# Tuning a minibinder against a Tenacibaculum thioesterase

The target is a thioesterase II family protein from Tenacibaculum, and the sequence used here may be one domain of it. Its site is a surface of helices and loops that mixes polar and hydrophobic side chains.

Target sequence: MKLICLTYAGGNKYSYRNFRPHIHEKIEMVTLELPGRGARISESFEKNLNNLVDDLFHQIQEHLSEDYMIFGHSMGAILGDLLIHKLESNLKKLPQCFLVTGCRSPEKNMVKPKIHLLSKEAFQDEVIQLGGMPDEIIKNQEILDYLLGILRVDITALETHEYKQKKKYNVPIIALRGSEERITEEDIIDWEKQTISTFKHYVLYGNHFFILKHLDFISEIINKTLLKTLKLSLK

Starting binder, 83 residues: MSAADRFIELLEDELAEVSLDIDFWARKIREEDGSVYYLLIVVYGGKVLQEKIYFSEEIDNLGEDELKELAKEYVEEIMEKFR

Structure prediction before any mutation:
Amino acid sequence: MKLICLTYAGGNKYSYRNFRPHIHEKIEMVTLELPGRGARISESFEKNLNNLVDDLFHQIQEHLSEDYMIFGHSMGAILGDLLIHKLESNLKKLPQCFLVTGCRSPEKNMVKPKIHLLSKEAFQDEVIQLGGMPDEIIKNQEILDYLLGILRVDITALETHEYKQKKKYNVPIIALRGSEERITEEDIIDWEKQTISTFKHYVLYGNHFFILKHLDFISEIINKTLLKTLKLSLK
Amino acid sequence: MSAADRFIELLEDELAEVSLDIDFWARKIREEDGSVYYLLIVVYGGKVLQEKIYFSEEIDNLGEDELKELAKEYVEEIMEKFR
Repeated sequence: MKLICLTYAGGNKYSYRNFRPHIHEKIEMVTLELPGRGARISESFEKNLNNLVDDLFHQIQEHLSEDYMIFGHSMGAILGDLLIHKLESNLKKLPQCFLVTGCRSPEKNMVKPKIHLLSKEAFQDEVIQLGGMPDEIIKNQEILDYLLGILRVDITALETHEYKQKKKYNVPIIALRGSEERITEEDIIDWEKQTISTFKHYVLYGNHFFILKHLDFISEIINKTLLKTLKLSLK
Repeated sequence: MSAADRFIELLEDELAEVSLDIDFWARKIREEDGSVYYLLIVVYGGKVLQEKIYFSEEIDNLGEDELKELAKEYVEEIMEKFR
């Protein structure tokens, strides 16, 4: 059984590693790598979201022989939505569940203010307010500028993507938001329109990076979803 | 991918094993004169470290096990700087 983890802006294949101690040993965590990071460090960052989704679609093929779940935080949630549409349109095995964290629905995300066009100072302020930047980096302007450059590329890919409404997919969605982030209850419940299957949502204490404060709760959702399938198969 | 690229990936793998609280980023950078280096940023224990890493072509003569051992040794040197 596999948990496919989709990287958020500025992230890499290590972004979800804090979940590993809480995920059942029978569940393999698979982090798909984006261009410009990890083993792909010599490739240019991809500026087109559809090209990123095509890349992820090719990477996921070797993992589709088993039951799996997709987990996407922030940008990873938008990539996951587009990836599920591509899997369905290509008649591939669909995930047992799509876990969305810290992200407005695709339609709500399209209408939010676009920060990739901001001045350096304004963009910096928006990124810092998300709450995921270590204080040690915020205090070091040279290092901060470097990381902001990387983040602006990923955020540009996300914000320049034109979302067009598609046919709902038959994949259960569980959607979570942080109580202290800008994402509203209306924004998170709007994810229900992506699916003809079940929808559940939760609000957990924290900012945009609340997932790091709730490793046990989120991992229990993952374990319960995937291990339920295993119990049925063992009989 | 080059041996240098593979070393950086192995280096990141080793950093990830040190602690769940360590943060790191690596990027390949081409300078105006055409030379290439890797910028590594590591955050741990309330401190930040920035490393510029240059390789000679000799790294291409190393196998996987040799690159792994070199990456482990480099992480040990990095972590000494946080003590």

All structures and binding effects described here are computed predictions, and none has been measured.

On one side of the site, the binder's first helix lies against target Lys13, Tyr14 and a loop running from Gly38 to Ser42. The binder loop after that helix meets target Arg17 and Asn18. On the other side, the binder's three-stranded sheet covers a largely hydrophobic target patch made of Pro134, Glu136, Ile137, Ile143, Tyr146, Leu147 and Ile150.

Each trial mutates the best binder so far, called the reference, and is compared with it. Mutations are carried forward only when the calculation favors them.

## The first helix and the neighbouring sheet

Trial 1 makes the mutation E12Q in the first helix, and it is predicted to boost binding. Binder Glu12 rests against target Tyr14, and glutamine does the same, while over in the sheet binder Val48 gains a contact with target Glu136. The local contacts do not explain the gain. One possibility is that a neutral amide of the same length is easier to shield from water than a charged carboxylate. E12Q joins the reference.

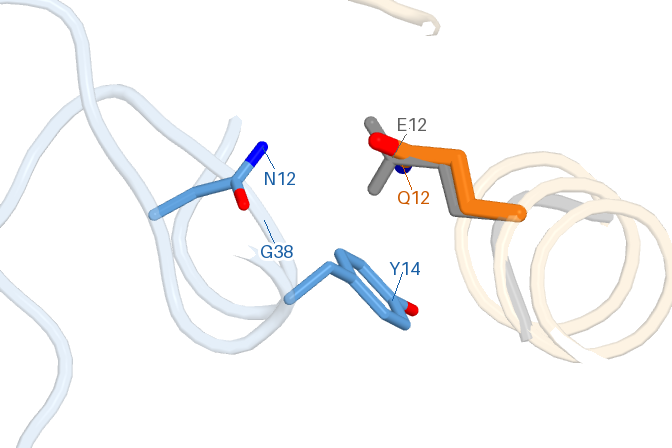
E12Q beside target Asn12, Tyr14 and Gly38, with the old side chain in gray, the new one in orange and target residues in blue. Throughout, dashed lines are the polar contacts of just the one model drawn; the discussion ignores those that don't recur across predictions.

Trial 2 pairs I8M in the first helix with Q50A in the third strand, and predicted affinity is about the same. Binder Ile8 only grazes target Ile41, whereas methionine settles against it, and binder Ala50 keeps the contact with target Ile143. Nearby, binder Gln12 gains contact with target Gly38 and a hydrogen bond to its backbone. However, binder Met1 leaves target Ala39, and binder Asp5 gives up target Ile41 and trades its hydrogen bond to target Ser42 for simple contact. These gains and losses may cancel, and neither mutation is kept.

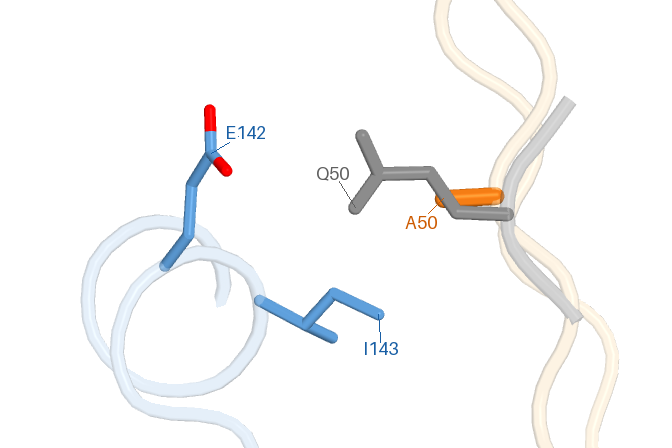
Q50A with target Glu142 and Ile143.

In trial 3, Q12A is predicted to weaken binding. Alanine still touches target Tyr14, but the backbone hydrogen bond between binder Glu9 and that tyrosine disappears. Since alanine and glutamine are both neutral, lack of charge cannot be all that matters at position 12. The length or the amide of glutamine probably helps to seat the helix, and Gln12 stays.

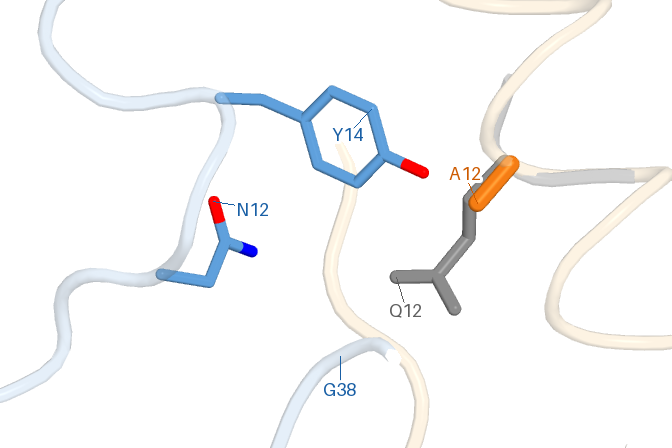
Q12A with target Asn12, Tyr14 and Gly38.

Trial 4 introduces A16G a turn further along the helix, with little change in predicted binding. Binder Ala16 touches target Tyr14 and Arg17, while glycine only brushes the arginine. Glycine also tends to destabilize helices, so a penalty would be unsurprising, yet this methyl group appears to contribute little. The reference retains Ala16.

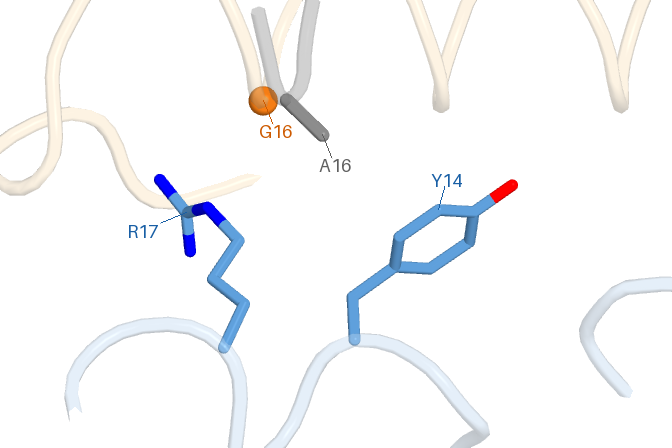
A16G with target Tyr14 and Arg17.

Trial 5 combines E9V in the first helix with R27Q in the first strand, and the design is predicted to bind better. Binder Glu9 has a salt bridge to target Lys13, a backbone hydrogen bond to target Tyr14 and a contact with target Ala39. Valine keeps only the contact with Ala39. Binder Arg27 touches target Ile150, and glutamine lies against both Ile150 and Tyr146.

Valine may suit the small nonpolar alanine, and an uncharged residue 27 may suit the hydrophobic patch, but the trial cannot divide the credit. Binder Gln12 also gains its contact and hydrogen bond with target Gly38, while binder Met1 and Asp5 shift as in trial 2. That rearrangement brings no net benefit in trial 2, so it is unlikely to be the whole explanation. Both mutations join E12Q in the reference.

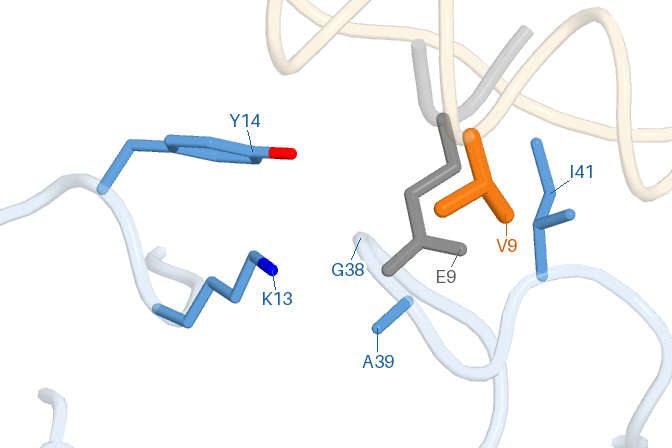
E9V among target Lys13, Tyr14, Gly38, Ala39 and Ile41.

## The sheet and the margins of the interface

Trial 6 reverses a charge in the third helix with E73R, and the calculation is indifferent. Neither side chain makes lasting contact with the target, which probably explains why such a marked chemical change has so little effect. Binder Glu73 stays.

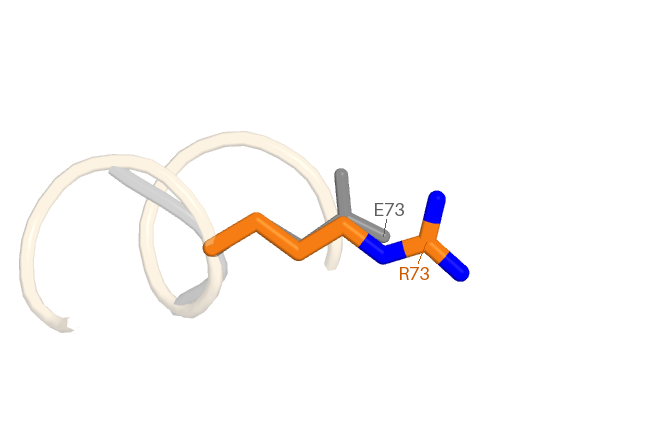
E73R, with no target residue near enough to be drawn.

Trial 7 places W25Y in the first strand and leaves predicted affinity essentially unchanged. Binder Trp25 spans target Ile137 and Leu147, whereas the smaller tyrosine reaches only Leu147. A single aromatic ring seems to cover enough of this hydrophobic surface, but it offers no advantage and is not adopted.

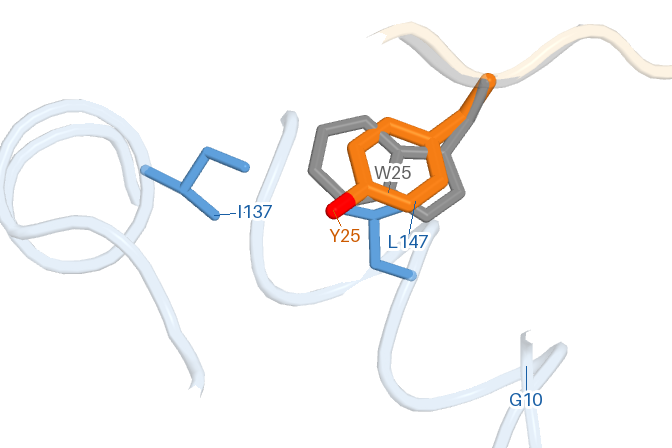
W25Y with target Gly10, Ile137 and Leu147.

In trial 8, W25Y comes with V48L in the third strand, and the pair is neither favored nor disfavored. Here binder Tyr25 touches both target Ile137 and Leu147. Binder Leu48 adds target Ile137 to the contacts that valine makes with Glu136 and Ile143. Elsewhere, binder Ala16, Ile41 and Val43 lose touch with target Arg17, Leu147 and Pro134, respectively. The larger leucine may redistribute the packing without improving it, and the reference stands.

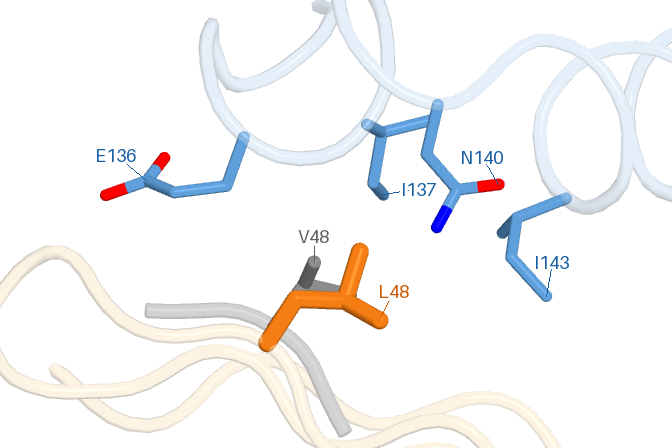
V48L with target Glu136, Ile137, Asn140 and Ile143.

Trial 9, R30K in the first strand, is predicted to bind about as well as the reference. The mutation preserves the positive charge at a position where neither residue steadily engages the target, so the interface presumably has little to respond to. Binder Arg30 is retained.

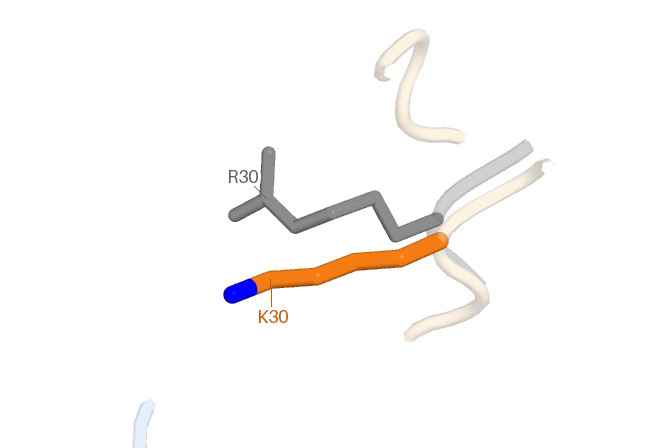
R30K, with no target residue close enough to appear.

Trial 10 returns to the first helix with D5L, which is predicted to diminish binding. Aspartate and leucine both touch target Ser42. The mutant even gains contacts, between binder Trp25 and target Pro134 and between binder Tyr38 and target Ile41, so the contacts do not account for the loss. A greasy side chain may be a poor neighbour for the serine, or aspartate may help stabilize the beginning of the helix. Binder Asp5 stays.

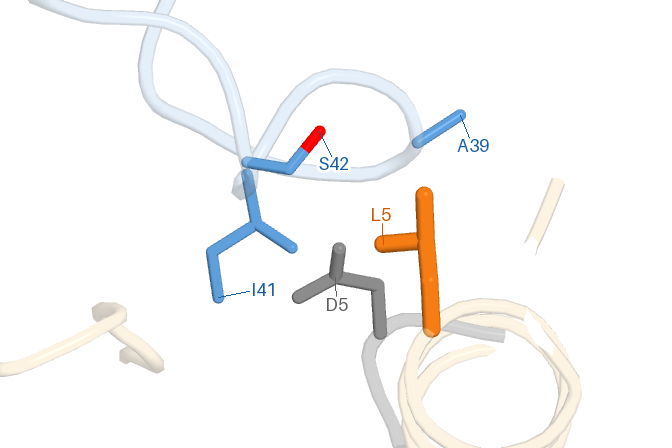
D5L with target Ala39, Ile41 and Ser42.

Trial 11 joins L39K in the second strand to V48L, and predicted binding holds level. Binder Lys39 lies against target Tyr146 as leucine does, plausibly using the hydrocarbon part of its side chain. Binder Leu48 again reaches target Ile137, and the contact with target Pro134 passes from binder Val43 to Trp25. The patch seems about as well covered as before, and neither mutation is carried forward.

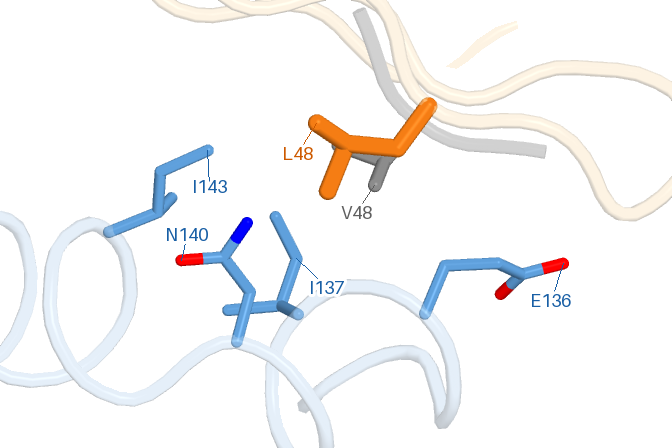
V48L beside target Glu136, Ile137, Asn140 and Ile143.

Trial 12 tests Q50A alone, with no appreciable effect on predicted affinity. Both glutamine and alanine touch target Ile143. In agreement with trial 2, this suggests that the part of the side chain nearest the backbone is sufficient and that the amide adds little. The reference keeps Gln50.

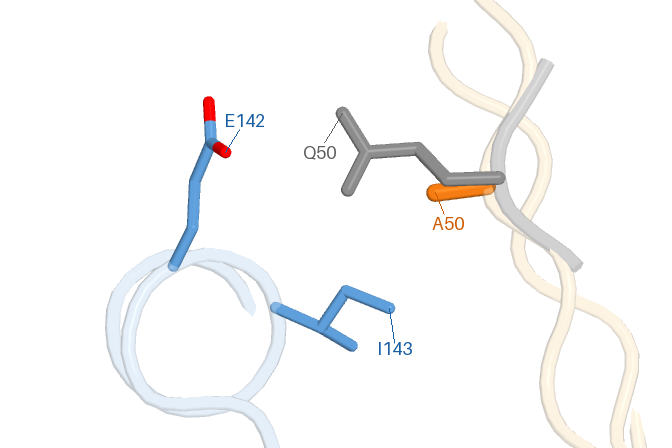
Q50A beside target Glu142 and Ile143.

In trial 13, I22V shortens a side chain in the loop before the first strand, and the predicted effect is neutral. Binder residue 22 keeps its backbone hydrogen bond with target Arg17. Such a bond need not depend on the binder's side chain, which is probably why removing a methyl group is tolerated. Ile22 remains in the reference.

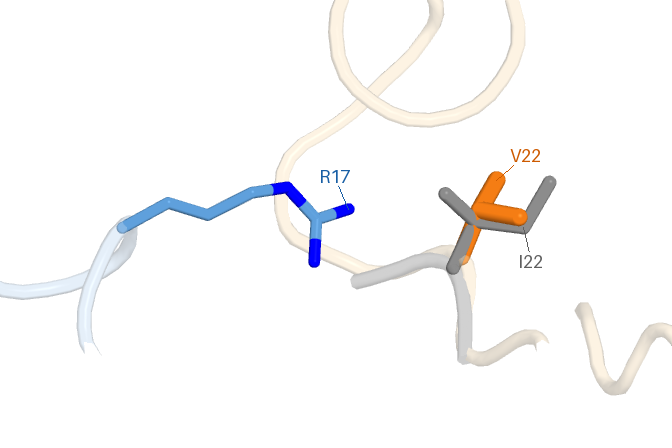
I22V with target Arg17.

Trial 14 couples W25Y with E66D in the third helix, and computed binding is comparable to that of the reference. Binder Tyr25 holds target Leu147 but loses Ile137, while residue 66 has no stable target contact in either form. The backbone hydrogen bond between binder Gly46 and target Glu136 also disappears, apparently at little cost. The pair is set aside.

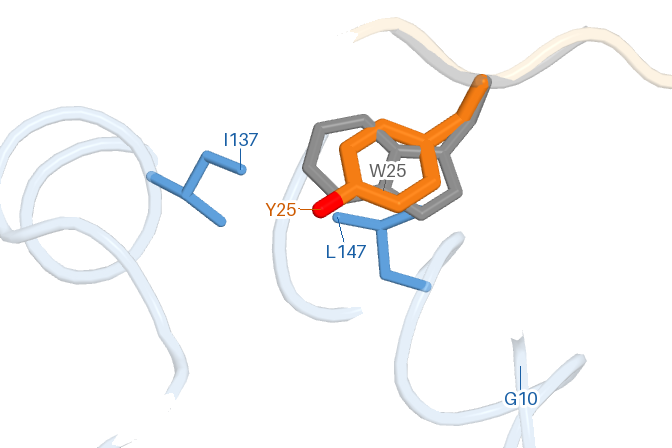
W25Y beside target Gly10, Ile137 and Leu147.

Trial 15 combines V48L with E69R in the third helix, and the calculation shows no clear preference. Binder residue 69 stays clear of the target with either charge. Binder Leu48 keeps target Glu136 and exchanges Ile143 for Ile137. Target Pro134 again passes from binder Val43 to Trp25, and binder Ala16 loses target Arg17. With each of its partner mutations, leucine appears to move contacts around for no net gain, so the reference is unchanged.

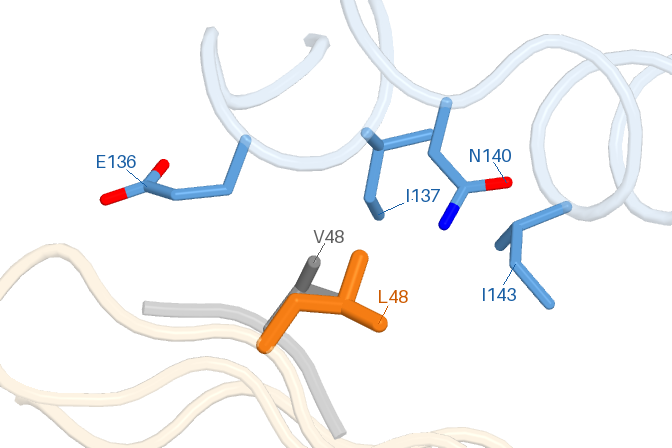
V48L among target Glu136, Ile137, Asn140 and Ile143.

## The connecting loop and the first strand

Trial 16 makes L20Q in the loop after the first helix and K28N in the first strand, and predicted affinity is lower. Binder Leu20 nestles against target Arg17, Asn18 and Pro21 and has a backbone hydrogen bond with Asn18. Glutamine retains only a simple contact with Asn18. Binder Lys28 skims target Ile41, and asparagine is similarly marginal against Ile41 and Ser42. Binder Gln12 also loses its packing against target Gly38.

The loss of leucine's nonpolar fit is the likelier cause, although no trial separates the two mutations. Both are discarded.

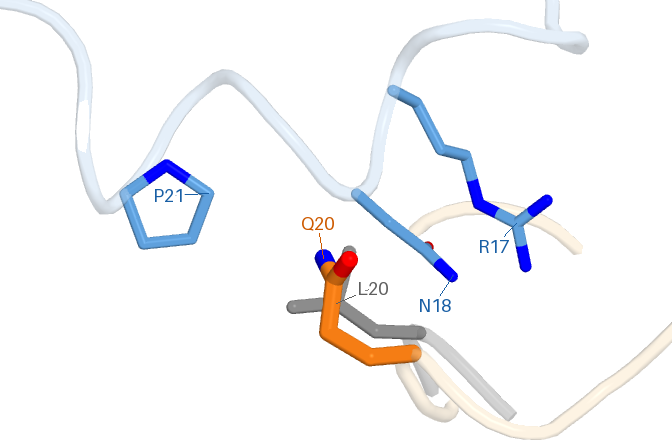
L20Q with target Arg17, Asn18 and Pro21.

Trial 17 puts S19D in the same loop, and predicted binding is much as before. A new negative charge might be expected to pair with target Arg17, but no salt bridge forms. Aspartate simply keeps the backbone hydrogen bond that serine has with that residue, suggesting that the side chain plays little part. Binder Ser19 stays.

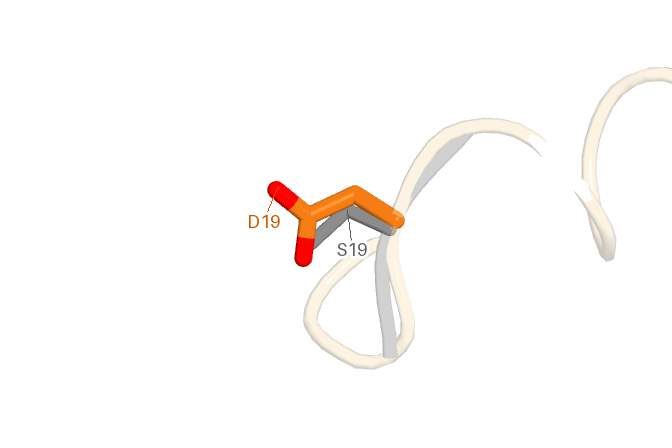
S19D, with no target residue near enough to be shown.

Trial 18 brings together Q27S and Q50A, and the design is predicted to bind about equally well. Binder Ser27 gives up target Ile150 but stays against Tyr146 and forms a hydrogen bond to it. Binder Ala50 still touches target Ile143, and binder Trp25 gains target Pro134. The new interactions may make up for the smaller side chain at position 27. Neither mutation is kept.

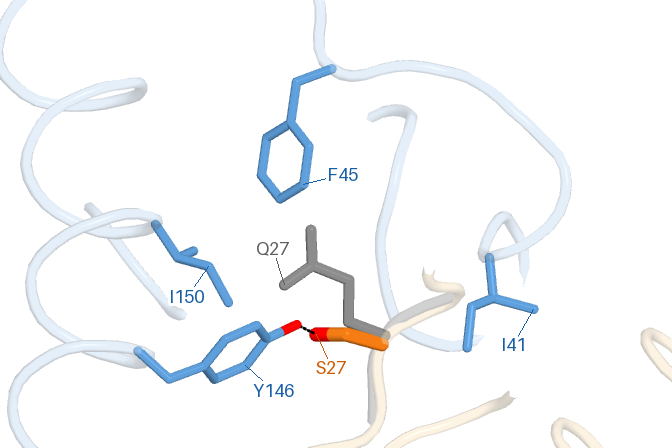
Q27S with target Ile41, Phe45, Tyr146 and Ile150.

## The interface as a whole

The best design is the reference from trial 5, carrying E9V, E12Q and R27Q. It is predicted to bind far better than the starting design, and its interface is modelled with confidence.

Final sequence: MSAADRFIVLLQDELAEVSLDIDFWAQKIREEDGSVYYLLIVVYGGKVLQEKIYFSEEIDNLGEDELKELAKEYVEEIMEKFR

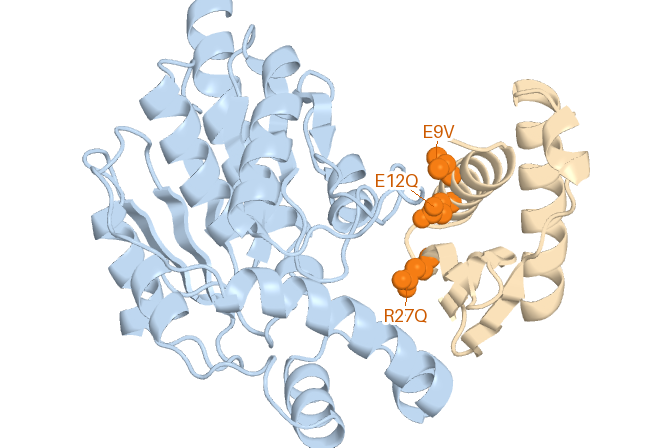
The whole final complex, with the target in pale blue, the binder in pale orange and the side chains that differ from the start as orange spheres.

Along the binder's first helix, the predictions favor glutamine over glutamate or alanine at position 12, where it meets target Tyr14 and the backbone of Gly38. They also favor binder Val9 against target Ala39 together with binder Gln27 against target Tyr146 and Ile150, a pair of neutral residues in place of charged ones. Binder Asp13 bonds to target Lys13 and Tyr14, and binder Phe24 also lies against that tyrosine, though neither is tested by mutation.

The binder's loop holds target Arg17 through backbone hydrogen bonds at positions 19 and 22, and sets nonpolar Leu20 against target Arg17, Asn18 and Pro21. Its sheet covers the hydrophobic patch with an aromatic residue at position 25 and the aliphatic Leu39, Ile41, Val43 and Val48. In the combinations tried, the sheet tolerates Tyr25, Ser27, Lys39, Leu48 and Ala50 without predicted gain.

The changes to avoid, according to the calculation, are trimming position 12 to alanine, replacing Asp5 with leucine, and combining Gln20 with Asn28. Surface mutations away from the target offer no predicted benefit. Overall, the predictions favor a binder that stays polar beside target Ser42, offers a neutral amide near target Tyr14 and Gly38, and presents mostly uncharged side chains to the target's hydrophobic surfaces.